# A nanobody against a MarR-type protein from Levilactobacillus

A lone histidine stands among the leucines, isoleucines and aspartates of a largely helical site on the target, an HTH marR-type domain-containing protein from Levilactobacillus. In this study, substitutions were tried in a nanobody directed at that site, each mutant being built on the running best and compared with it. All structures and effects on binding came from a predictive model and are informed guesses rather than measurements.

Target sequence: MGMEFAFKNGIRGFSQRLHEVIDQLDDTDLGLLQVLLDIAVNPDQEITFKAIGEQLAVTPKELDHILMRLEHFGLITWQADPVQVAK

Starting nanobody: QVQLQESGGGLVQAGGSLRLSCAASGTILSIPIMGWYRQAPGKERELVASIRSSGRAKYADSVKGRFTISRDNAKNTVYLQMNSLKPEDTAVYYCAVWALIDDGGLLLRRYWGQGTQVTVSS

Predicted complex (target, then binder):
């Protein structure tokens, strides 16, 4: 199952949303966001869910909870809209 | 590229005050969190205080009531007002930020300053 990172309102919208919810985020949340953004910029880098969890020192269950929280806050999504090749 | 420039460290007598400043420069979209860490010889680096872009601050227990962190978002600058200084506050103080940047895409990066020495004499 692939993870898809998307900006709902572009880069400026992501920055605005991050600042709106920043009080609810800790260093582990930010560390995960750093990794997800790096993957989006460099898709050739293969990194597994397990490797991310080890890097952040969290269990797979904890990692899933962080992902669901970040999605709830509107910072990431992997099911917002179907990906289409549009022209 | 983000660079952090610290200033304001130095030698002070116990009971005295110092104000540290750290300005972030470079191509920066925004800075969600700014903060100060310190490291005394033989000790691990520890958080002293951090402040979110909202203005919400966090402090180490050892400095609560004596230190105040603030930020100027227009200048991308964070300040640490240190009052009632004790010899135990002697350390190298490091500015750190989490910054959003645009470098071939949106990135979130943690940057550190070079450190500024604070020495509190008894």
């Amino acid at each position: 199952m692939g993870m898809e990172f998307a900006f709902k309102n572009g880069i400026r919208g992501f920055s605005q949303r991050l600042h709106e919810v920043i009080d609810q985020l800790d260093d582990t949340d930010l560390g995960l966001l750093q990794v997800l953004l790096d993957i989006a910029v460099n898709p050739d880098q293969e990194i597994t869910f397990k490797a991310i969890g080890e890097q952040l020192a969290v269990t797979p269950k904890e990692l899933d909870h962080i992902l669901m929280r970040l999605e709830h806050f509107g910072l990431i999504t992997w099911q917002a809209d179907p990906v289409q090749v549009a022209k | 590229q983000v660079q952090l420039q610290e200033s304001g460290g130095g030698l002070v007598q116990a009971g005295g005050s110092l104000r540290l400043s750290c300005a972030a420069s470079g191509t920066i979209l925004s800075i969600p969190i700014m903060g100060w860490y310190r490291q005394a010889p033989g000790k691990e680096r520890e958080l002293v205080a951090s402040i979110r872009s909202s203005g919400r601050a966090k402090y180490a227990d050892s400095v609560k009531g004596r230190f105040t962190i603030s930020r100027d978002n227009a200048k991308n600058t964070v300040y640490l007002q240190m009052n009632s200084l004790k010899p135990e506050d002697t350390a190298v103080y490091y500015c750190a930020v989490w910054a959003l940047i645009d470098d071939g895409g949106l990135l979130l990066r943690r940057y550190w300053g070079q450190g500024t020495q604070v020495t509190v004499s008894s």

Residues are numbered sequentially along each chain, without an antibody numbering scheme.

At the outset, the binder's CDR1 lay against target H19 and I22, and CDR2 hydrogen-bonded to target H19, D23 and the backbone of loop residue L25. CDR3 covered a hydrophobic surface that included target F14, L18, L30, L33 and L37, while its R109 and R110 formed salt bridges with target D38 and D27, respectively.

## W98L

The W98L mutant's predicted affinity for the target was maintained. In CDR3, tryptophan had rested on target L30 and Q34, whereas leucine reached only L30, and the binder's I33, L100 and L106 also lost some packing. A smaller hydrophobic group apparently sufficed in this setting, but it offered no gain and W98 stayed.

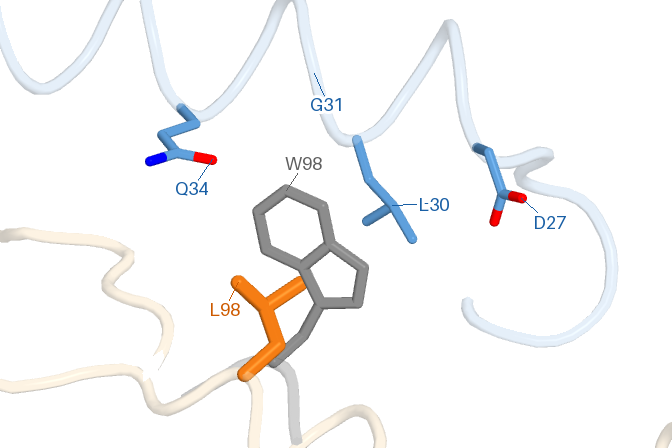
W98L beside target D27, L30, G31 and Q34, with the old side chain in gray, the new one in orange and target residues in blue. Throughout, dashed lines are the polar contacts of just the one model drawn; the discussion ignores those that don't recur across predictions.

## S54N/L106W/R110Y

The S54N/L106W/R110Y mutant was predicted to bind far less avidly than the running best, and no reliable pose emerged. In CDR2, S54 had hydrogen-bonded to target D23. In CDR3, L106 had nestled against target F7, I11, F14 and L37, and R110 had paired with target D27. Crowding by the tryptophan was one possible cause, but the three effects could not be separated.

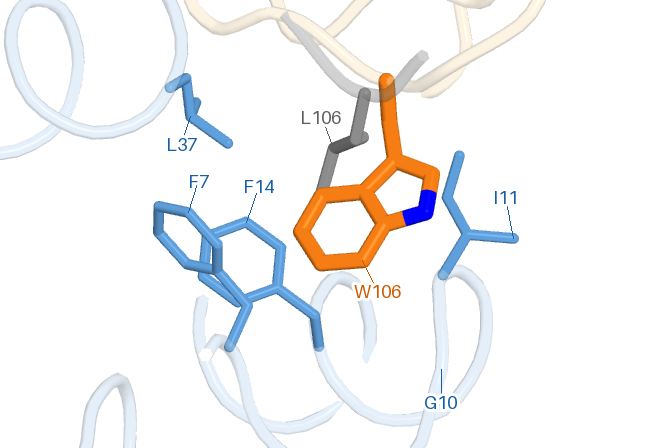
L106W with target F7, G10, I11, F14 and L37.

## R52K

For the R52K mutant, binding was expected to be stronger than the running best's. This CDR2 arginine had leaned on target I22 and hydrogen-bonded to the backbone of target L25. Lysine bonded to the backbone of I22, D23 and L25 and lay against I22 and D23. Its compact ammonium group probably suited the carbonyls gathered where the helix gives way to a loop. Although binder L100 lost contact with target L18, R52K was carried forward.

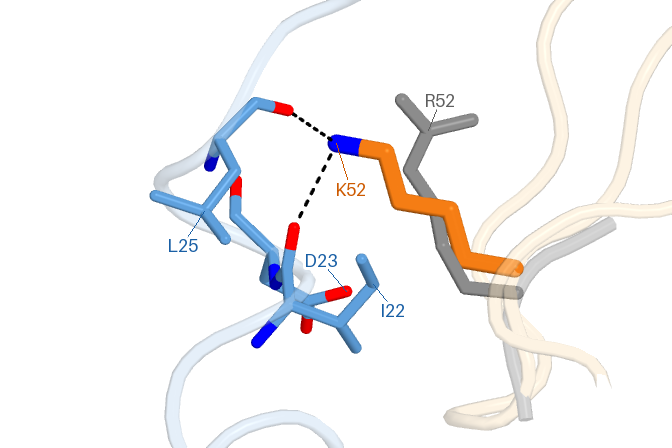
R52K with target I22, D23 and L25.

## S53F/D102S/L108Y

Per the model, S53F/D102S/L108Y probably lowered affinity sharply, and the complex could not be placed with confidence. S53 in CDR2 had hydrogen-bonded to target H19. In CDR3, D102 had only grazed target I11, while L108 had sat against target L30, L33 and Q34. Either new aromatic ring might have been too bulky, though no single substitution could be blamed.

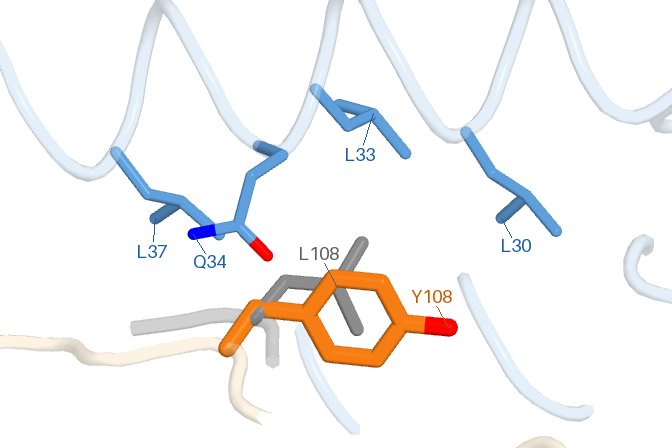
L108Y with target L30, L33, Q34 and L37.

## G104I

Once G104I was in the sequence, predicted affinity was lower. The CDR3 glycine had brushed target V41, but with isoleucine the pose shifted and the backbone at this position hydrogen-bonded to target S15. Binder I33 and W98 found new contacts, while S30, P32 and K52 lost their links to target S15, L18 and I22, respectively. A branched residue may have restricted a loop conformation that glycine allowed.

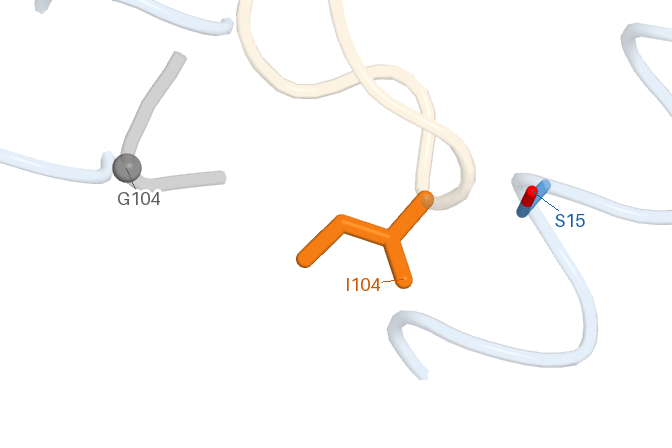
G104I near target S15, with the old binder laid onto the new pose.

## D102S/G105L/L106F

The D102S/G105L/L106F mutant's computed affinity decreased steeply. Within CDR3, serine lost the aspartate's faint contact with target I11, leucine pressed on target V41 where glycine had merely skimmed it, and phenylalanine met the same target I11, F14 and L37 as the leucine it replaced. Binder S30 and P32 even gained contacts with target H19. These changes did not explain so large a decline.

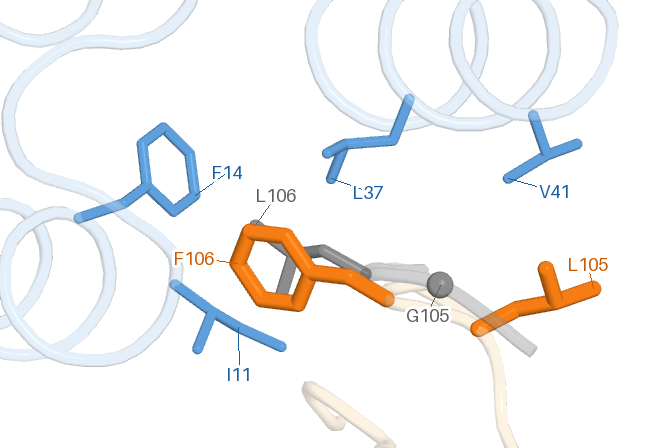
L106F and G105L with target I11, F14, L37 and V41.

## I33Y

The I33Y mutant was predicted to bind less avidly than the running best. Isoleucine in CDR1 had spanned target I22 and L30, whereas tyrosine touched only L30. Binder W98 and L100 gained contacts, but S30 lost its hydrogen bond to target S15. The space beside target I22 seemed better suited to a compact aliphatic group than to a long ring.

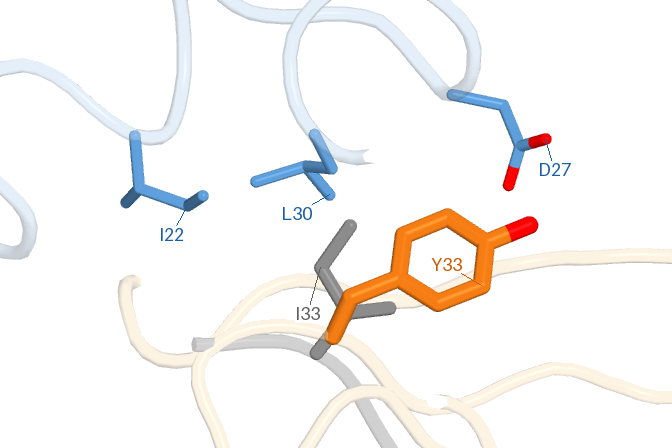
I33Y with target I22, D27 and L30.

## P32L

For the P32L mutant, we expected stronger binding than the running best's. Leucine kept the CDR1 proline's contacts with target L18 and I22 and added H19, plausibly covering this face of the helix more fully. Hydrogen bonds also appeared from binder S30 to target H19, from R56 to the target D23 backbone, and from W98 to target D27, although binder L100 left target F14. P32L joined R52K in the running best.

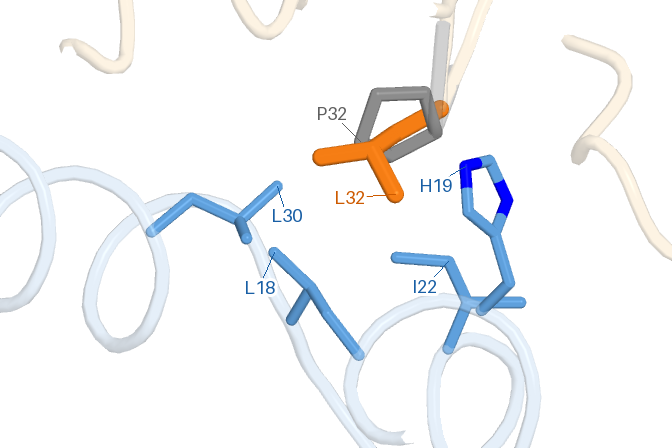
P32L with target L18, H19, I22 and L30.

## D103L

According to the model, D103L probably did not alter affinity. Neither residue at this CDR3 position made a lasting contact with the target, which presumably explained the indifference to charge. Binder R56 lost its bond to the target D23 backbone at no evident cost, and D103 was retained.

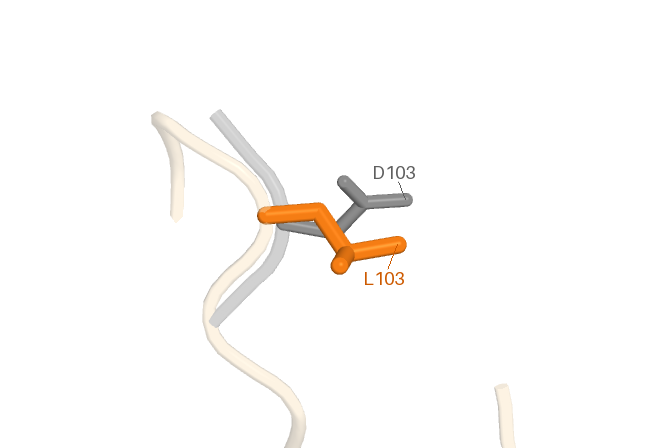
D103L, with no target residue close enough to be drawn.

## R110N

With R110N in the sequence, predicted affinity was essentially unchanged. The CDR3 salt bridge to target D27 disappeared, and asparagine only brushed target Q34. Meanwhile binder R56 traded its backbone bond for a salt bridge with target D23, and K52 stopped packing against that residue. The original ion pair was apparently dispensable or compensated. The running best kept R110.

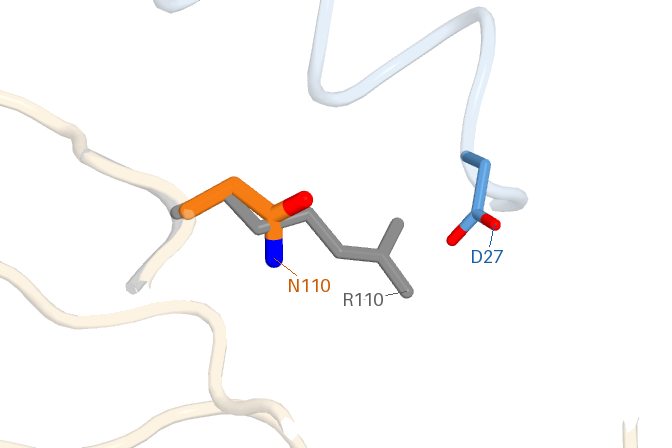
R110N with target D27.

## R56P

The R56P mutant's modelled affinity decreased. The CDR2 arginine had lain along target D23 and bonded to its backbone, but proline hardly reached it. Binder K52 and S54 also lost their hydrogen bonds to D23, and I33 lost target L30. Rigid and unable to donate a hydrogen bond, proline probably unsettled the loop's hold on this aspartate.

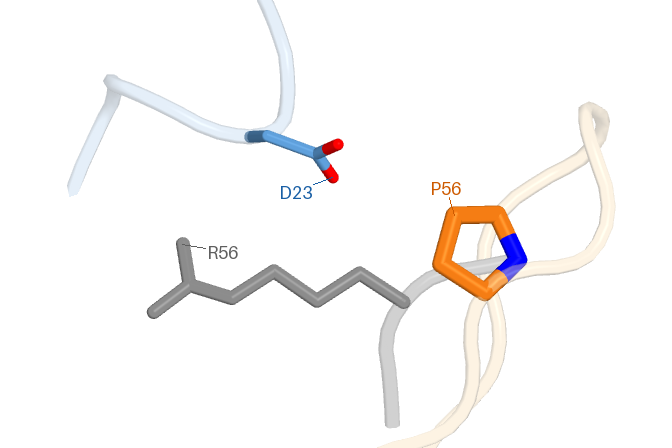
R56P with target D23.

## L108K

The L108K mutant was expected to bind much less avidly than the running best, and its pose was uncertain. The CDR3 leucine had fitted against target L30, L33 and Q34. Burying a charge there would mean stripping away its water with little in return, a plausible reason for the decline.

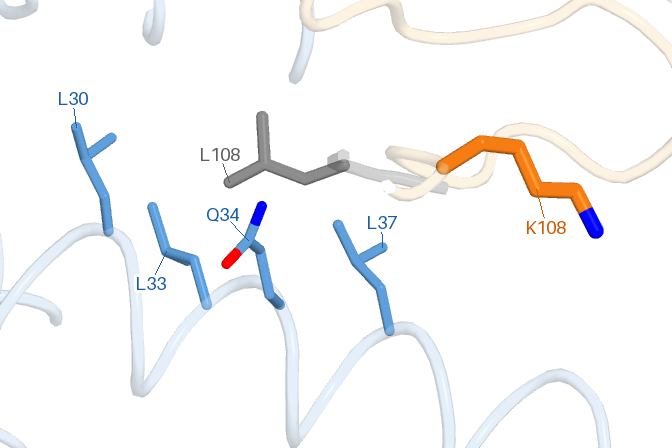
L108K with target L30, L33, Q34 and L37.

## L100K

For the L100K mutant, binding was expected to be far weaker than the running best's, with no dependable pose. This CDR3 leucine had rested on target S15 and L18. Its contacts had varied among earlier mutants, yet the position appeared to need nonpolar character, as neither neighbor could offset a lysine's charge.

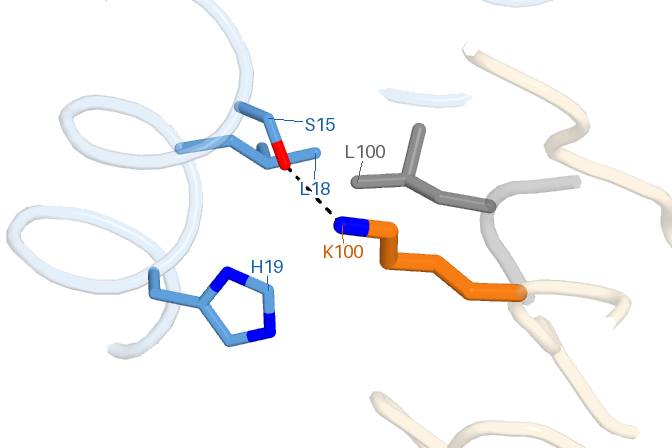
L100K with target S15, L18 and H19.

## L32Q

Per the model, L32Q probably lowered affinity a great deal. Glutamine in CDR1 still touched target L18 and I22 but no longer H19, and the hydrogen bonds from binder S30 to target H19 and from R56 to the target D23 backbone were lost. Since glutamine is close to leucine in size, the likelier fault was a polar amide against hydrophobic side chains.

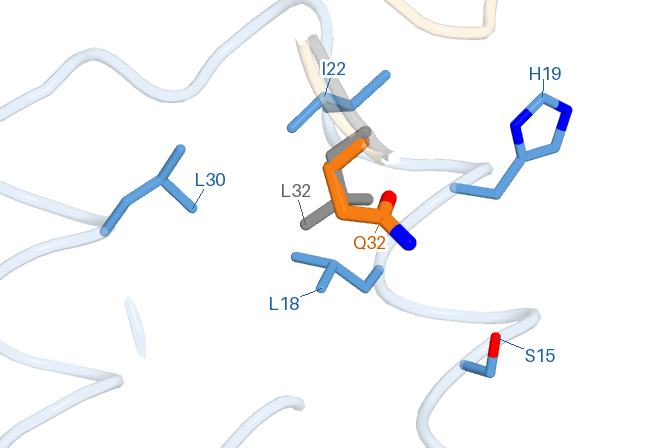
L32Q with target S15, L18, H19, I22 and L30.

## W98F

Once W98F was in place, computed affinity was lower. Phenylalanine kept target L30 but lost Q34 and, lacking the indole NH, the hydrogen bond to target D27. Binder L108 gained target L37, but I33 lost its packing and K52 its bond to the target D23 backbone. W98L had been neutral when W98 made no bond to D27, so tryptophan may have mattered more once that bond formed.

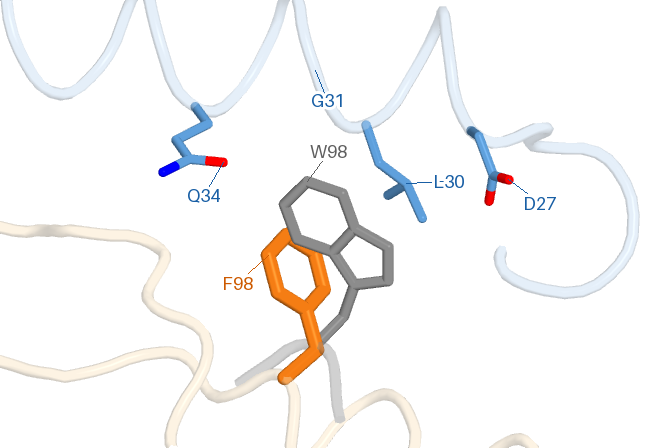
W98F with target D27, L30, G31 and Q34.

## S53H

The S53H mutant's predicted affinity decreased greatly. In CDR2, serine's hydrogen bond to target H19 gave way to simple packing between the histidines, and binder R56 lost its bond to the target D23 backbone. The ring may have fitted poorly beside H19, though the contacts alone did not account for the size of the drop.

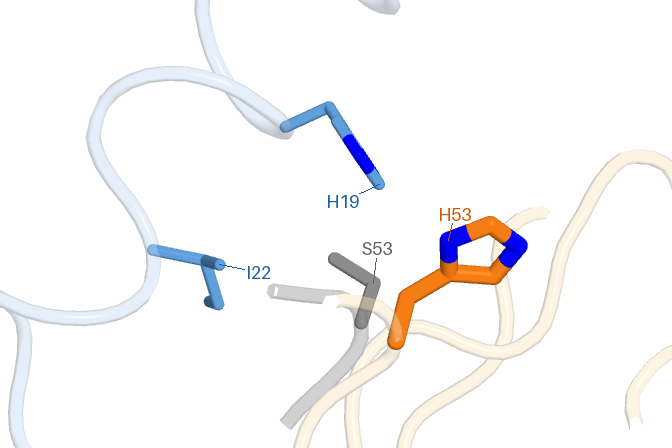
S53H with target H19 and I22.

## I33V/S53I/R110N

The I33V/S53I/R110N mutant was predicted to bind more avidly than the running best. Valine in CDR1 kept target I22 but released L30. Isoleucine in CDR2 gave up the hydrogen bond to target H19 and only skimmed H19 and I22, while asparagine in CDR3 exchanged the salt bridge with target D27 for a light touch on Q34. Binder R56 and L100 also lost contacts, so the gain had no clear structural explanation.

R110N alone had been neutral, which pointed toward the other substitutions or the combination. The result also suggested that S53H had suffered from its ring more than from the missing hydrogen bond. All three substitutions were carried forward.

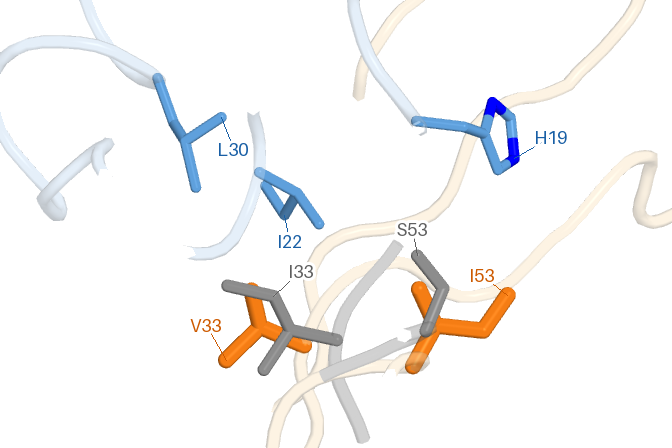
I33V and S53I with target H19, I22 and L30.

## N110D

For the N110D mutant, we expected weaker binding than the running best's. Aspartate hydrogen-bonded to target Q34, which asparagine had barely reached. The backbone of binder L108 also bonded to Q34, and binder K58 paired with target D27. However, binder Y37 and W98 lost their bonds to D27, and V33 lost target I22. Since arginine and asparagine had both been tolerated, a negative charge near the acidic D27 was the likely liability.

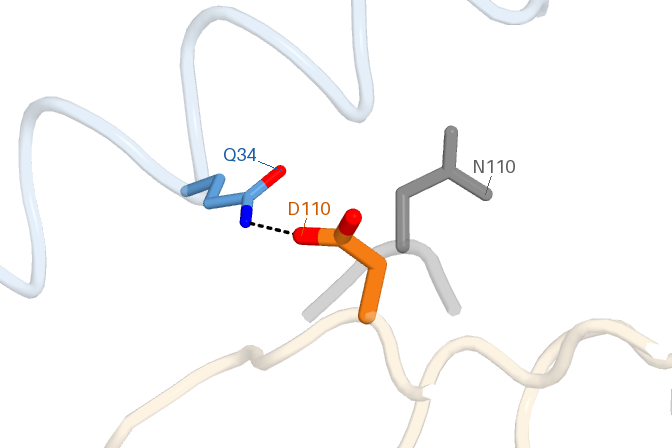
N110D with target Q34.

## The resulting design

The best design overall carried P32L/I33V/R52K/S53I/R110N. It was predicted to bind far better than the starting nanobody, and its interface was modelled with confidence.

Final nanobody: QVQLQESGGGLVQAGGSLRLSCAASGTILSILVMGWYRQAPGKERELVASIKISGRAKYADSVKGRFTISRDNAKNTVYLQMNSLKPEDTAVYYCAVWALIDDGGLLLRNYWGQGTQVTVSS

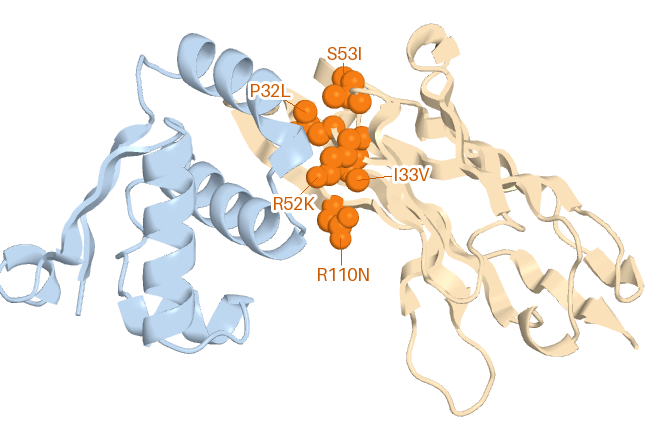
The final complex, with the target in pale blue, the binder in pale orange and side chains that differ from the start as orange spheres.

## What the target wants from a binder

The predictions favored a nonpolar center. Binder L32 covered target L18, H19 and I22, supported by V33 on I22 and L100 on L18. Binder L108 lay on target L30, L33 and Q34, with L106 on target I11, F14 and L37 and L107 on target V41. Leucine was the preferred residue at 32, 100 and 108, and a compact aliphatic side chain at 33.

Around this center, the model favored hydrogen-bond donors and positive charge. Lysine at binder position 52 engaged the backbone of target I22, D23 and L25, while binder S54 and R56 held target D23. Binder W98 and framework Y37 bonded to target D27, S30 to target H19, and R109 paired with target D38, although Y37, S30 and R109 were never varied. Binder position 103 tolerated leucine, and 110 did not need its salt bridge.

The predictions argued against lysine at binder positions 100 and 108, glutamine at 32, rings at 33 and 53, proline at 56, isoleucine at 104, aspartate at 110, and phenylalanine in place of a W98 bonded to target D27. Aromatics at 106 and 108 remained suspect, having appeared only in combinations that fared poorly.